What gives this site its character? A cysteine, second from the start of the target chain, sits beside a strand carrying a histidine and several greasy side chains, with a helix that offers both acidic and greasy ones. The target is a bacterial hydrogenase formation chaperone of the HypC/HybG/HupF family, which helps to mature [NiFe] hydrogenases.

The target's sequence is: MCLAVPGKIIEIISEAVARVDYGSLVTNVDLSLVPEAKPGQWVLVHAGFAVQVLDEAEARETLALLRELDAHV

What meets it? A small binder of 73 residues, which lays two helices across the site. The starting design, and so the first incumbent, is: SKFSDEEKEEKIEILIEISDELDEEFFKIKDEILELMKKGGDEKEAKEKLEKLQEILRLQKRIYKIIVKILNN

Here is the predicted structure of the unmutated complex.
Amino acid sequence: MCLAVPGKIIEIISEAVARVDYGSLVTNVDLSLVPEAKPGQWVLVHAGFAVQVLDEAEARETLALLRELDAHV
Amino acid sequence: SKFSDEEKEEKIEILIEISDELDEEFFKIKDEILELMKKGGDEKEAKEKLEKLQEILRLQKRIYKIIVKILNN
Repeated sequence: MCLAVPGKIIEIISEAVARVDYGSLVTNVDLSLVPEAKPGQWVLVHAGFAVQVLDEAEARETLALLRELDAHV
Repeated sequence: SKFSDEEKEEKIEILIEISDELDEEFFKIKDEILELMKKGGDEKEAKEKLEKLQEILRLQKRIYKIIVKILNN
């Protein structure tokens, strides 16, 4: 069971790699699909790739959904 | 509760199977986009495929919203 996770870009490391903050975890994320993404923006991450830039409301809604799912596991 | 625990588990299992099938399509399309970018392929085709990836993730999000509703009832 795999749902895409919103994270906030904190740093662009190279042309196609960003550090993305999910709260208690930071990972390197491939930006090849959304090269226009910038630090401070939220991105939807699936399988190590950023797929879409999200506004903050969309990001918070999805994070709330993930927290509800986690509470049932 | 509107449903028995057995009915909830059956519904959730079906929804997870649908999400897993969507994930298989996600990886297929993601690989197609990366191959197009590698070859310097049609930017319009890559963008259309990216929009399809975003639609898949939106559908998975709707599936998980339904699962949360089932778990809460």

How far can the answers be trusted? Every structure and every verdict on binding here is computed, and no experiment stands behind any of them.

## Position 9

Glu9 sits on the binder's helix 1 and has no steady contact with the target. p.Glu9Ala removes its charge and most of its side chain. Should I prioritize p.Glu9Ala when choosing which binders to make?

Prediction: No particular reason to; predicted binding is about unchanged, and the incumbent stays. Ala9 has no steady target contact either. The likely reason is simply that this side chain plays no direct part in the interface.

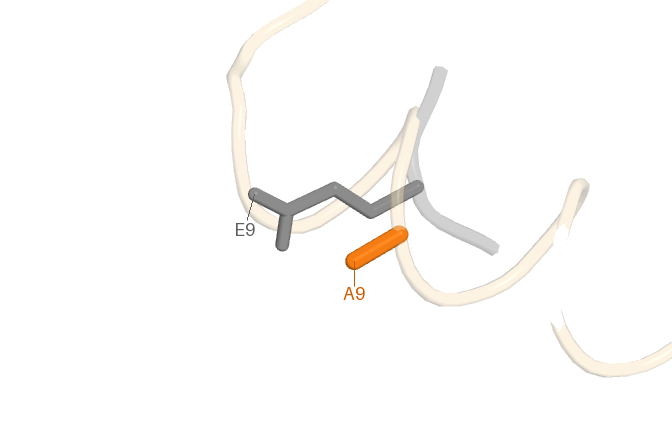
Close-up of p.Glu9Ala, with the old side chain gray and the new one orange; no target residue, which would be blue, is close enough to be drawn. The close-ups each come from a single predicted structure, whose polar contacts are dashed; the discussion ignores those that don't recur across predictions.

## Positions 26, 27 and 37

On helix 1 of the incumbent, Phe26 packs against the target's His46 and Val51, Phe27 against its Ala47, and Met37 against its Ser32. How would p.Phe26Gly + p.Phe27Tyr + p.Met37Ile change the interaction with the target?

Prediction: It would weaken it greatly, so the incumbent stays. Gly26 keeps only a faint touch on His46, and Ile37 only a light one on Leu33, while Tyr27 holds Ala47 and adds Cys2. Binder Asp23 also loses its hydrogen bond to His46. Glycine has no side chain to fill the space of a phenylalanine, which probably contributes, though the three mutations can't be separated.

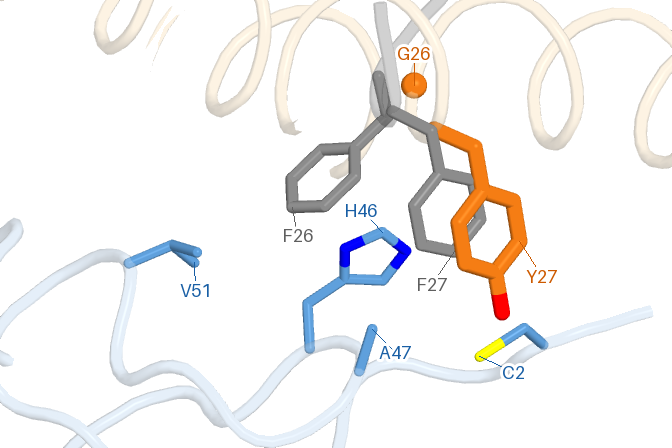
Close-up of p.Phe26Gly and p.Phe27Tyr, with the target's Cys2, His46, Ala47 and Val51.

## Position 59

Leu59, on helix 2, makes no steady contact with the target. p.Leu59Ile swaps it for an isomer of the same size. I need a binder at least as good as the incumbent. Does the p.Leu59Ile variant clear that bar?

Prediction: Yes, it is expected to match it, though not to pass it, and the incumbent stays. Ile59 remains without a steady contact. Elsewhere, binder Tyr64 loses its hydrogen bond to the backbone of the target's Cys2, apparently at little cost. The mutation keeps size and greasiness, which probably explains the small effect.

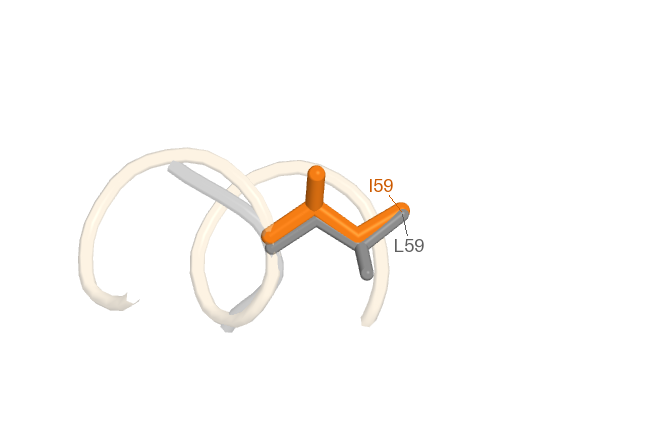
Close-up of p.Leu59Ile; no target residue is close enough to be drawn.

## Position 53

Leu53, on helix 2, only grazes the target's Leu33 and Val51. p.Leu53Gln puts a polar amide in its place. Would the p.Leu53Gln variant hurt the binder's grip on the target?

Prediction: Yes, it is predicted to weaken binding by a large margin, and the incumbent stays. The model no longer settles on a way for the two chains to dock, so no new contacts can be read. Such light contacts don't account for so big a loss. Perhaps this position needs a greasy side chain for reasons beyond the target contacts.

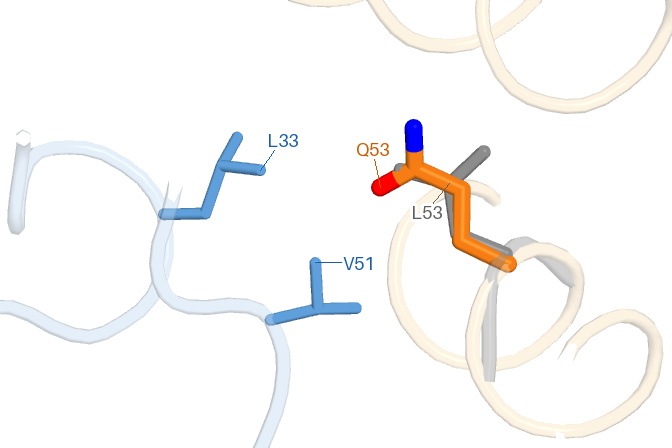
Close-up of p.Leu53Gln, laid onto the earlier design's pose, with the target's Leu33 and Val51.

## Positions 23, 68 and 72

In the incumbent, Asp23 hydrogen-bonds to the target's His46. Val68 packs against Leu65, Glu68 and Leu69 on the target's helix, and Asn72 hydrogen-bonds to its His72. Tell me whether p.Asp23Gln + p.Val68Ala + p.Asn72Gln leaves the binder binding the target better or worse than the incumbent.

Prediction: Worse, and by a large predicted margin; the incumbent stays. The docked arrangement is lost in the model, leaving no contacts to compare. Alanine offers less greasy surface than valine, and glutamine lacks aspartate's charge, so either could contribute. The candidate doesn't show which mutation matters most.

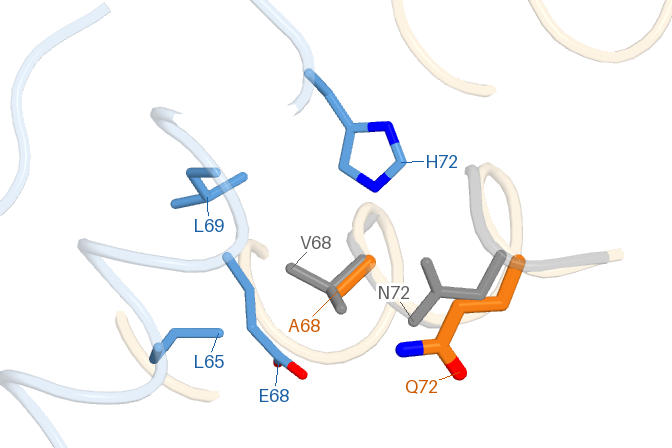
Close-up of p.Val68Ala and p.Asn72Gln, laid onto the earlier design's pose, with the target's Leu65, Glu68, Leu69 and His72.

## Positions 27, 64 and 65

Phe27 packs against the target's Ala47. Tyr64 lies against its Met1, Leu3 and Leu69 and hydrogen-bonds to the backbone of Cys2. Lys65 forms a salt bridge with Glu61 and packs on Leu65. Should I prioritize p.Phe27Tyr + p.Tyr64Lys + p.Lys65Met when choosing which binders to make?

Prediction: No, deprioritize it; binding is predicted to fall sharply, and the incumbent stays. No dependable docked pose emerges, so the new side chains can't be assigned partners. The candidate places a charge among greasy target residues at 64 and removes one facing an acid at 65, a plausible but unseparated pair of faults.

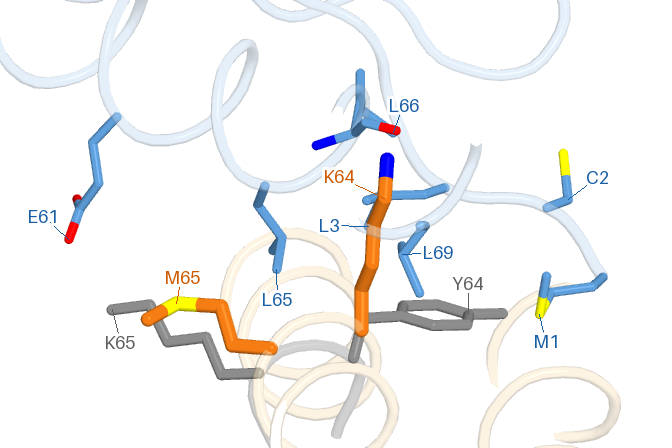
Close-up of p.Tyr64Lys and p.Lys65Met, laid onto the earlier design's pose, with target residues including Met1, Cys2, Leu3, Glu61 and Leu69.

## Positions 19, 37 and 61

Ser19 has no steady target contact, and Met37 packs on the target's Ser32. Lys61 forms a salt bridge with the target's Glu61 and both hydrogen-bonds to and packs on Thr62. How would p.Ser19Gln + p.Met37Ala + p.Lys61Arg change the interaction with the target?

Prediction: It likely wouldn't change it; predicted binding is about equal, and the incumbent stays. Gln19 gains Met1, Ala37 has no steady contact, and Arg61 moves to Leu65. Both salt bridges to Glu61, from binder positions 61 and 65, disappear. Contacts gained elsewhere, such as Lys30 and Leu34 on the target's Leu33, may offset those losses.

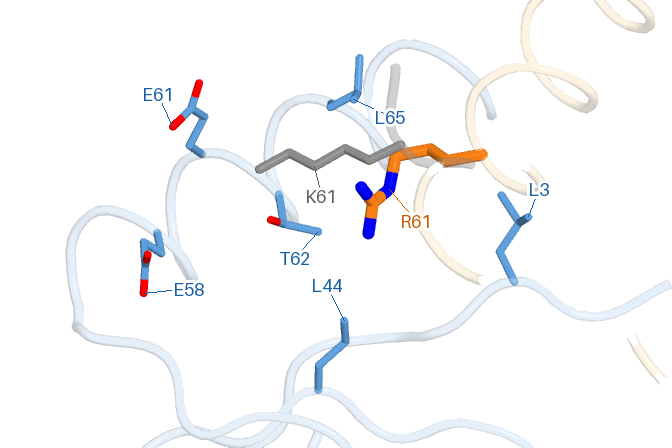
Close-up of p.Lys61Arg, with target residues including Leu3, Leu44, Glu61, Thr62 and Leu65.

## Positions 27, 64 and 65 again

The same three incumbent residues are in play: Phe27 on the target's Ala47, Tyr64 on Met1, Leu3, Leu69 and the Cys2 backbone, and Lys65 on Glu61 and Leu65. I need a binder at least as good as the incumbent. Does the p.Phe27Lys + p.Tyr64Glu + p.Lys65Ser variant clear that bar?

Prediction: No, it is predicted to fall far short, and the incumbent stays. Once more the model finds no reliable docking, so there are no contacts to describe. The candidate puts charges at two positions that faced mainly greasy target surface, which is a likely handicap, but the share of each mutation is unknown.

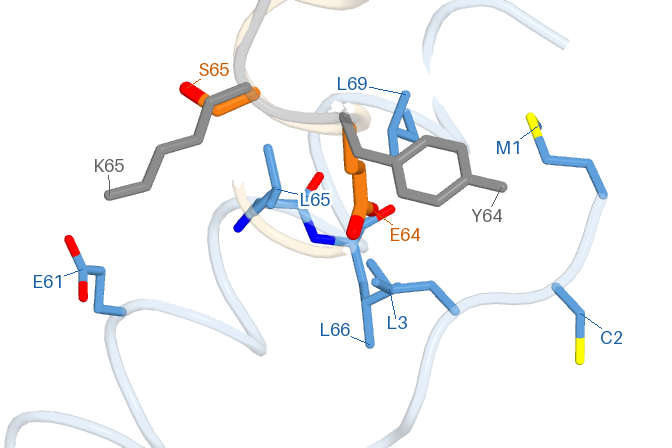
Close-up of p.Tyr64Glu and p.Lys65Ser, laid onto the earlier design's pose, with target residues including Met1, Cys2, Leu3, Glu61 and Leu69.

## Position 33

Ile33, on helix 1, packs against the target's Leu33. p.Ile33Asn replaces a greasy side chain with a polar one. Would the p.Ile33Asn variant hurt the binder's grip on the target?

Prediction: No, binding is expected to hold about steady, and the incumbent stays. Asn33 still packs on the target's Leu33, and binder Leu50 picks up Val51. The retained contact probably explains why the loss of greasiness costs so little here.

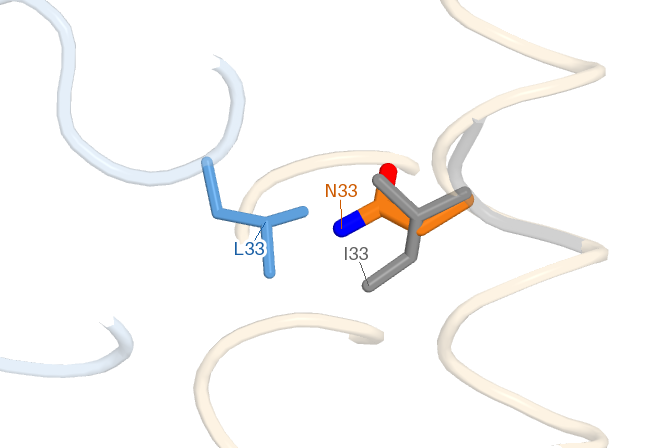
Close-up of p.Ile33Asn, with the target's Leu33.

## Position 71

Leu71, near the end of helix 2, packs against the target's His72. p.Leu71Val trims it slightly. Tell me whether p.Leu71Val leaves the binder binding the target better or worse than the incumbent.

Prediction: Neither; predicted binding looks about equal, and the incumbent stays. Val71 keeps its hold on His72, while binder Lys61 gains Leu65 and binder Ile67 gains Leu69. Valine is smaller but still greasy, which is probably enough at this edge.

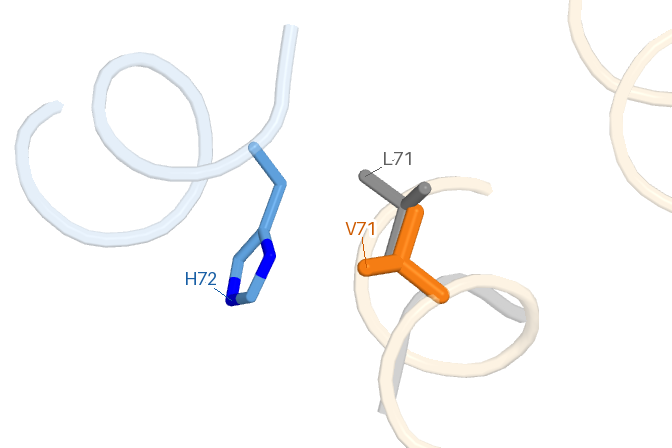
Close-up of p.Leu71Val, with the target's His72.

## Position 54

Gln54, on helix 2, hydrogen-bonds to the backbone of the target's Val51 and packs on its Gln52. p.Gln54Arg brings a longer side chain and a positive charge. Should I prioritize p.Gln54Arg when choosing which binders to make?

Prediction: No particular reason to; predicted binding is about unchanged, and the incumbent stays. Arg54 keeps both the hydrogen bond to Val51's backbone and the packing on Gln52. Both side chains are polar and able to hydrogen-bond, so the swap is probably a near-equivalent one.

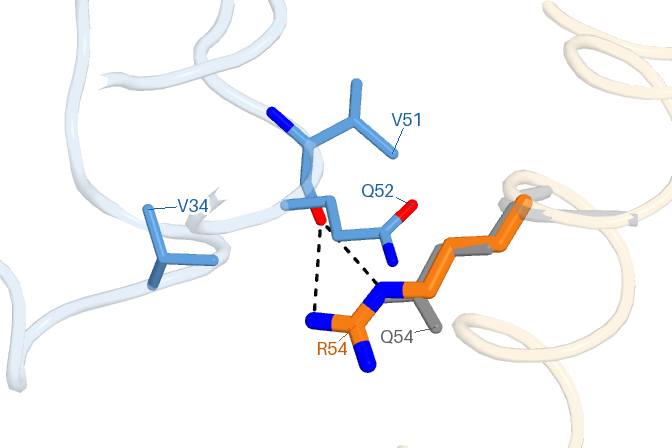
Close-up of p.Gln54Arg, with the target's Val34, Val51 and Gln52.

## Positions 26, 60 and 65

Phe26 packs on the target's His46 and Val51, Gln60 lightly brushes Cys2 and His46, and Lys65 pairs with Glu61 and packs on Leu65. How would p.Phe26Ile + p.Gln60Arg + p.Lys65Arg change the interaction with the target?

Prediction: It would weaken it greatly, according to the model, and the incumbent stays. The binder loses its well-defined placement, so new contacts can't be listed. p.Phe26Ile gives up an aromatic ring, a possible cause, but the two added arginines may matter as much.

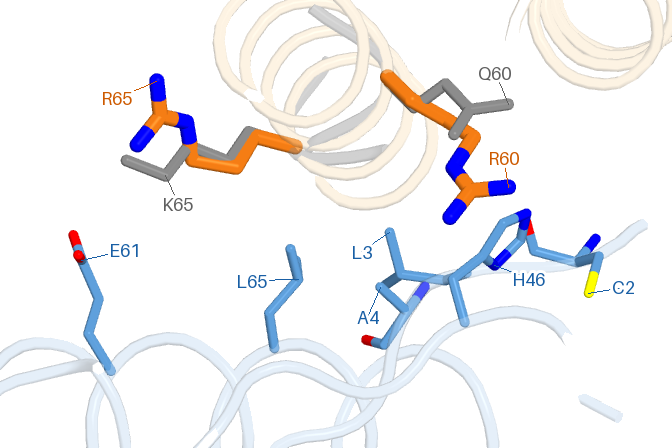
Close-up of p.Gln60Arg and p.Lys65Arg, laid onto the earlier design's pose, with target residues including Cys2, Leu3, His46, Glu61 and Leu65.

## Positions 34, 53 and 54

Leu34 packs on the target's Phe49, Leu53 grazes Leu33 and Val51, and Gln54 holds Val51's backbone and Gln52. I need a binder at least as good as the incumbent. Does the p.Leu34Ile + p.Leu53Tyr + p.Gln54Arg variant clear that bar?

Prediction: No, it is predicted to fall far short, and the incumbent stays. The docking is again unresolved. Since p.Gln54Arg alone leaves predicted binding about level, suspicion falls on the other two mutations or on the combination. Tyrosine is much bulkier than leucine and may not fit at 53.

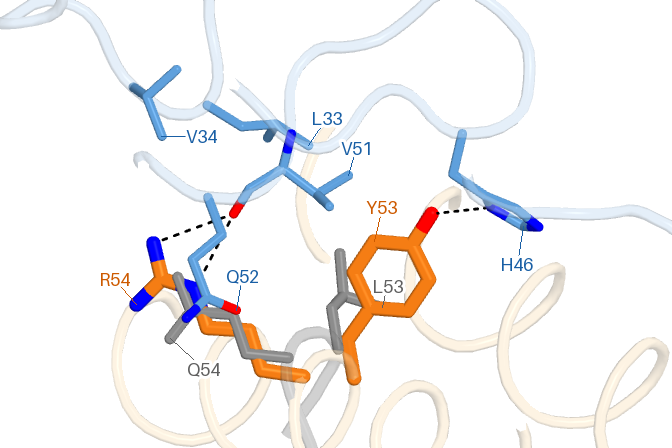
Close-up of p.Leu53Tyr and p.Gln54Arg, with the target's Leu33, Val34, His46, Val51 and Gln52.

## Position 37

Met37, on helix 1, packs on the target's Ser32. p.Met37Leu exchanges one greasy side chain for another. Would the p.Met37Leu variant hurt the binder's grip on the target?

Prediction: No, binding should hold about steady in the model, and the incumbent stays. Leu37 makes only a slight contact with Ser32. A small polar serine probably offers a greasy side chain little to gain, so loosening this contact costs little.

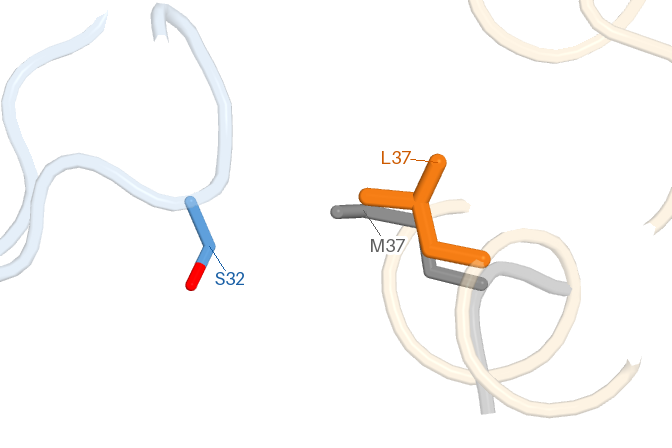
Close-up of p.Met37Leu, with the target's Ser32.

## Position 26

Phe26, on helix 1, packs on the target's His46 and Val51. p.Phe26Trp keeps an aromatic side chain but makes it larger. Tell me whether p.Phe26Trp leaves the binder binding the target better or worse than the incumbent.

Prediction: Better, by a plain predicted margin. This candidate becomes the incumbent, and Trp26 is carried forward. Trp26 keeps His46 and Val51 and adds Ala47, while binder Asp23 gains packing on Cys2 and Lys61 on Leu3. The larger aromatic surface is the likely reason, and here the mutation stands alone.

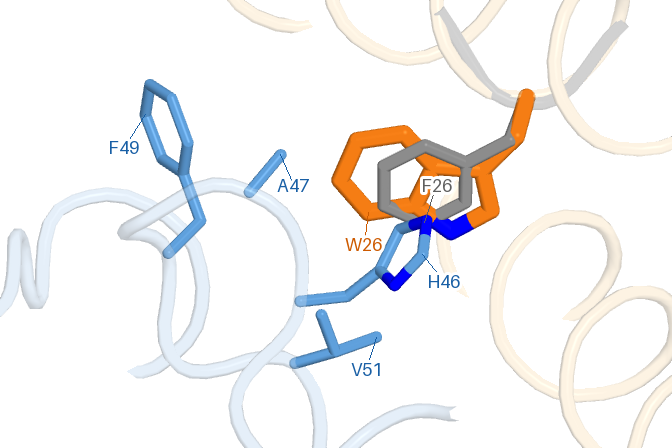
Close-up of p.Phe26Trp, with the target's His46, Ala47, Phe49 and Val51.

## Position 68

In the new incumbent, Val68 on helix 2 packs on the target's Leu65, Glu68 and Leu69. p.Val68Ile adds a little greasy bulk. Should I prioritize p.Val68Ile when choosing which binders to make?

Prediction: No, deprioritize it; binding is predicted to fall, and the incumbent with Trp26 stays. Ile68 touches the same three residues. Elsewhere, binder Asp23 loses its packing on Cys2 and Lys61 its packing on Thr62, but Ile16 gains Met1 and Lys61 gains Leu65. These mixed changes don't clearly explain the drop.

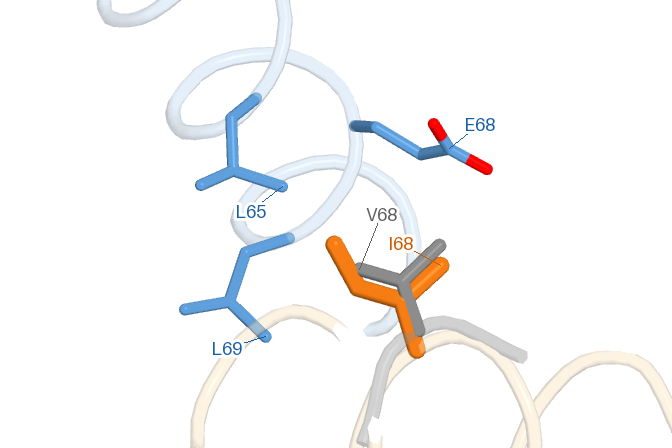
Close-up of p.Val68Ile, with the target's Leu65, Glu68 and Leu69.

## Positions 30, 50 and 71

Lys30 packs on the target's Phe49, Leu50 barely reaches Leu33 and Val51, and Leu71 packs on His72. How would p.Lys30Arg + p.Leu50Tyr + p.Leu71Met change the interaction with the target?

Prediction: It would weaken it greatly, by the model's reckoning, and the incumbent stays. Yet Arg30 and Met71 keep their partners, and Tyr50 packs on Leu33 and hydrogen-bonds to Val51's backbone. Trp26 does lose Ala47, and Gln54 loses its packing on Gln52. The contacts don't account for the size of the fall, and no single mutation can be blamed.

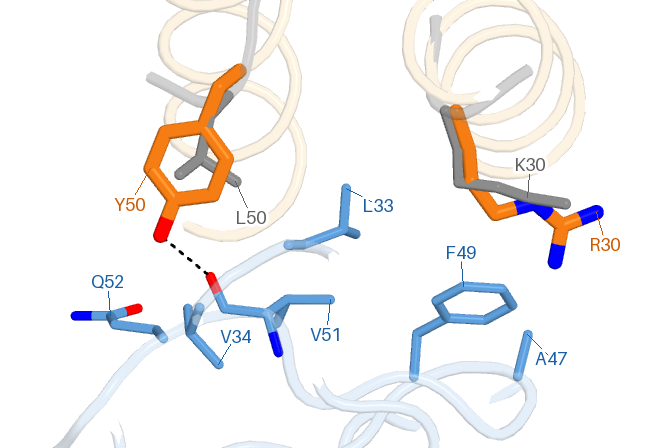
Close-up of p.Lys30Arg and p.Leu50Tyr, with target residues including Leu33, Ala47, Phe49, Val51 and Gln52.

## Positions 23, 64 and 68

Asp23 packs on the target's Cys2 and hydrogen-bonds to His46. Tyr64 covers Met1, Leu3 and Leu69 and hydrogen-bonds to Cys2's backbone, and Val68 packs on Leu65, Glu68 and Leu69. I need a binder at least as good as the incumbent. Does the p.Asp23Asn + p.Tyr64Val + p.Val68Ile variant clear that bar?

Prediction: Yes, it is expected to match it, but not to beat it, so the incumbent stays. Asn23 hydrogen-bonds to His46 and to Cys2's backbone. Val64 packs on Leu3, Leu65 and Leu69, and Ile68 keeps its three partners. Because p.Val68Ile alone is predicted to do worse, its companions may compensate, perhaps through Val64's greasy fit.

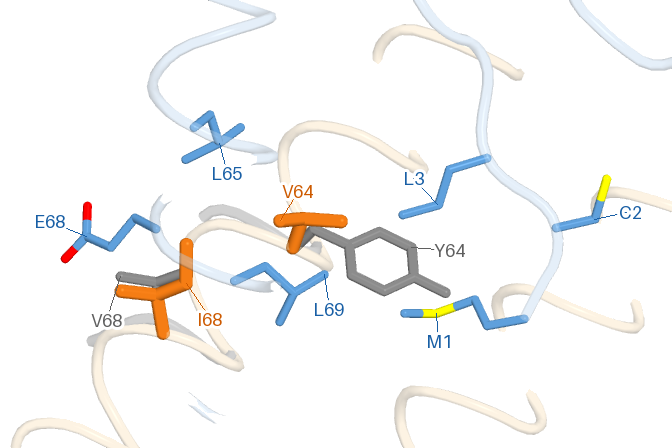
Close-up of p.Tyr64Val and p.Val68Ile, with target residues including Met1, Cys2, Leu3, Leu65 and Leu69.

## Positions 37, 64 and 67

Met37 packs on the target's Ser32. Tyr64 packs on Met1, Leu3 and Leu69 and hydrogen-bonds to Cys2's backbone, and Ile67 barely meets Leu69. Would the p.Met37Ile + p.Tyr64Val + p.Ile67Met variant hurt the binder's grip on the target?

Prediction: No, it is predicted to improve it by a plain margin, and all three mutations are carried forward. Ile37 only skims Ser32, Val64 packs on Leu3, Leu65 and Leu69, and Met67 packs on Met1 and Leu69. Binder Ile16 and Ser19 also gain Met1. The longer, greasy Met67 probably helps, but the gain belongs to the three together.

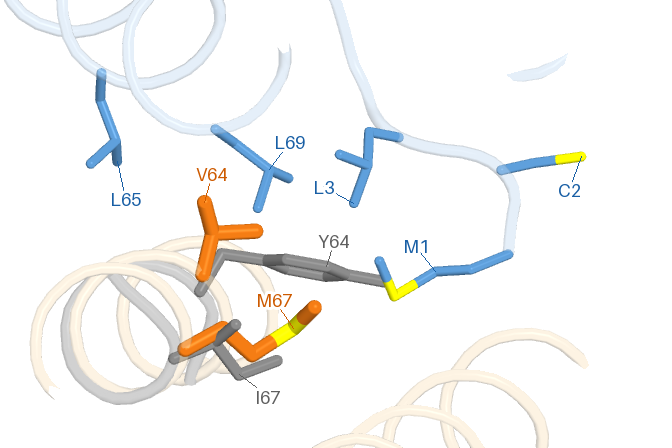
Close-up of p.Tyr64Val and p.Ile67Met, with the target's Met1, Cys2, Leu3, Leu65 and Leu69.

## The best design

Which design ends up ahead? The last incumbent, carrying p.Phe26Trp + p.Met37Ile + p.Tyr64Val + p.Ile67Met, with predicted binding far better than the start: SKFSDEEKEEKIEILIEISDELDEEWFKIKDEILELIKKGGDEKEAKEKLEKLQEILRLQKRIVKIMVKILNN

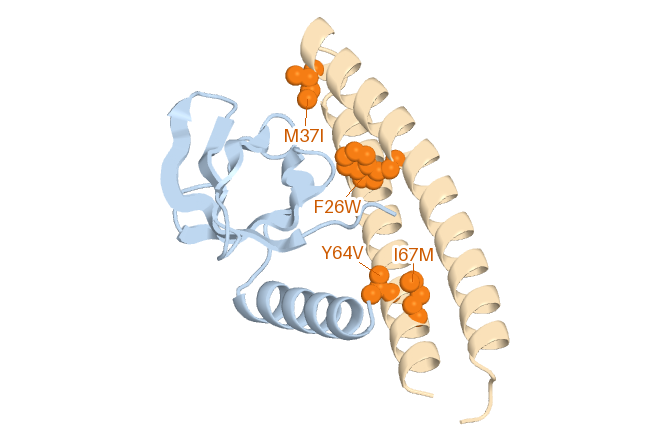
The whole final complex, with the target pale blue, the binder pale orange, and the side chains that differ from the start shown as orange spheres.

## What this target wants from a binder

Which positions carry the interface? On helix 1, the predictions favor a large aromatic at 26, against the target's His46, Ala47 and Val51. Tryptophan beats phenylalanine there on its own, while glycine and isoleucine appear only in groups that do far worse. On helix 2, they favor greasy side chains at 64 and 67, facing Met1, Leu3, Leu65 and Leu69. Valine at 64 sits in one group that holds level and one that gains, whereas lysine and glutamate appear only in failing groups. Leu57, never varied, touches Ala4, Leu44, His46 and Val51 and seems sensible to keep.

Where does charge or polarity help? Lysines at 61 and 65 suit the acidic Glu61, though one group loses both salt bridges without a predicted penalty. Every change at 65 falls in a failing group, so keeping lysine is the cautious choice. Position 23 appears to accept aspartate or asparagine near His46, and 54 accepts glutamine or arginine against Val51's backbone.

What should be avoided? Most clearly, a polar glutamine at 53, which fails alone despite replacing a residue with little target contact. Valine looks safer than isoleucine at 68. Phe27 is best left alone, since every change there falls in a failing group, though never by itself.

Where is there freedom? Single changes at 9, 33, 59 and 71 leave predicted binding about level, as does leucine at 37. Such positions can probably be adjusted for other needs, provided that the aromatic at 26 and the greasy patch around 64 and 67 stay in place.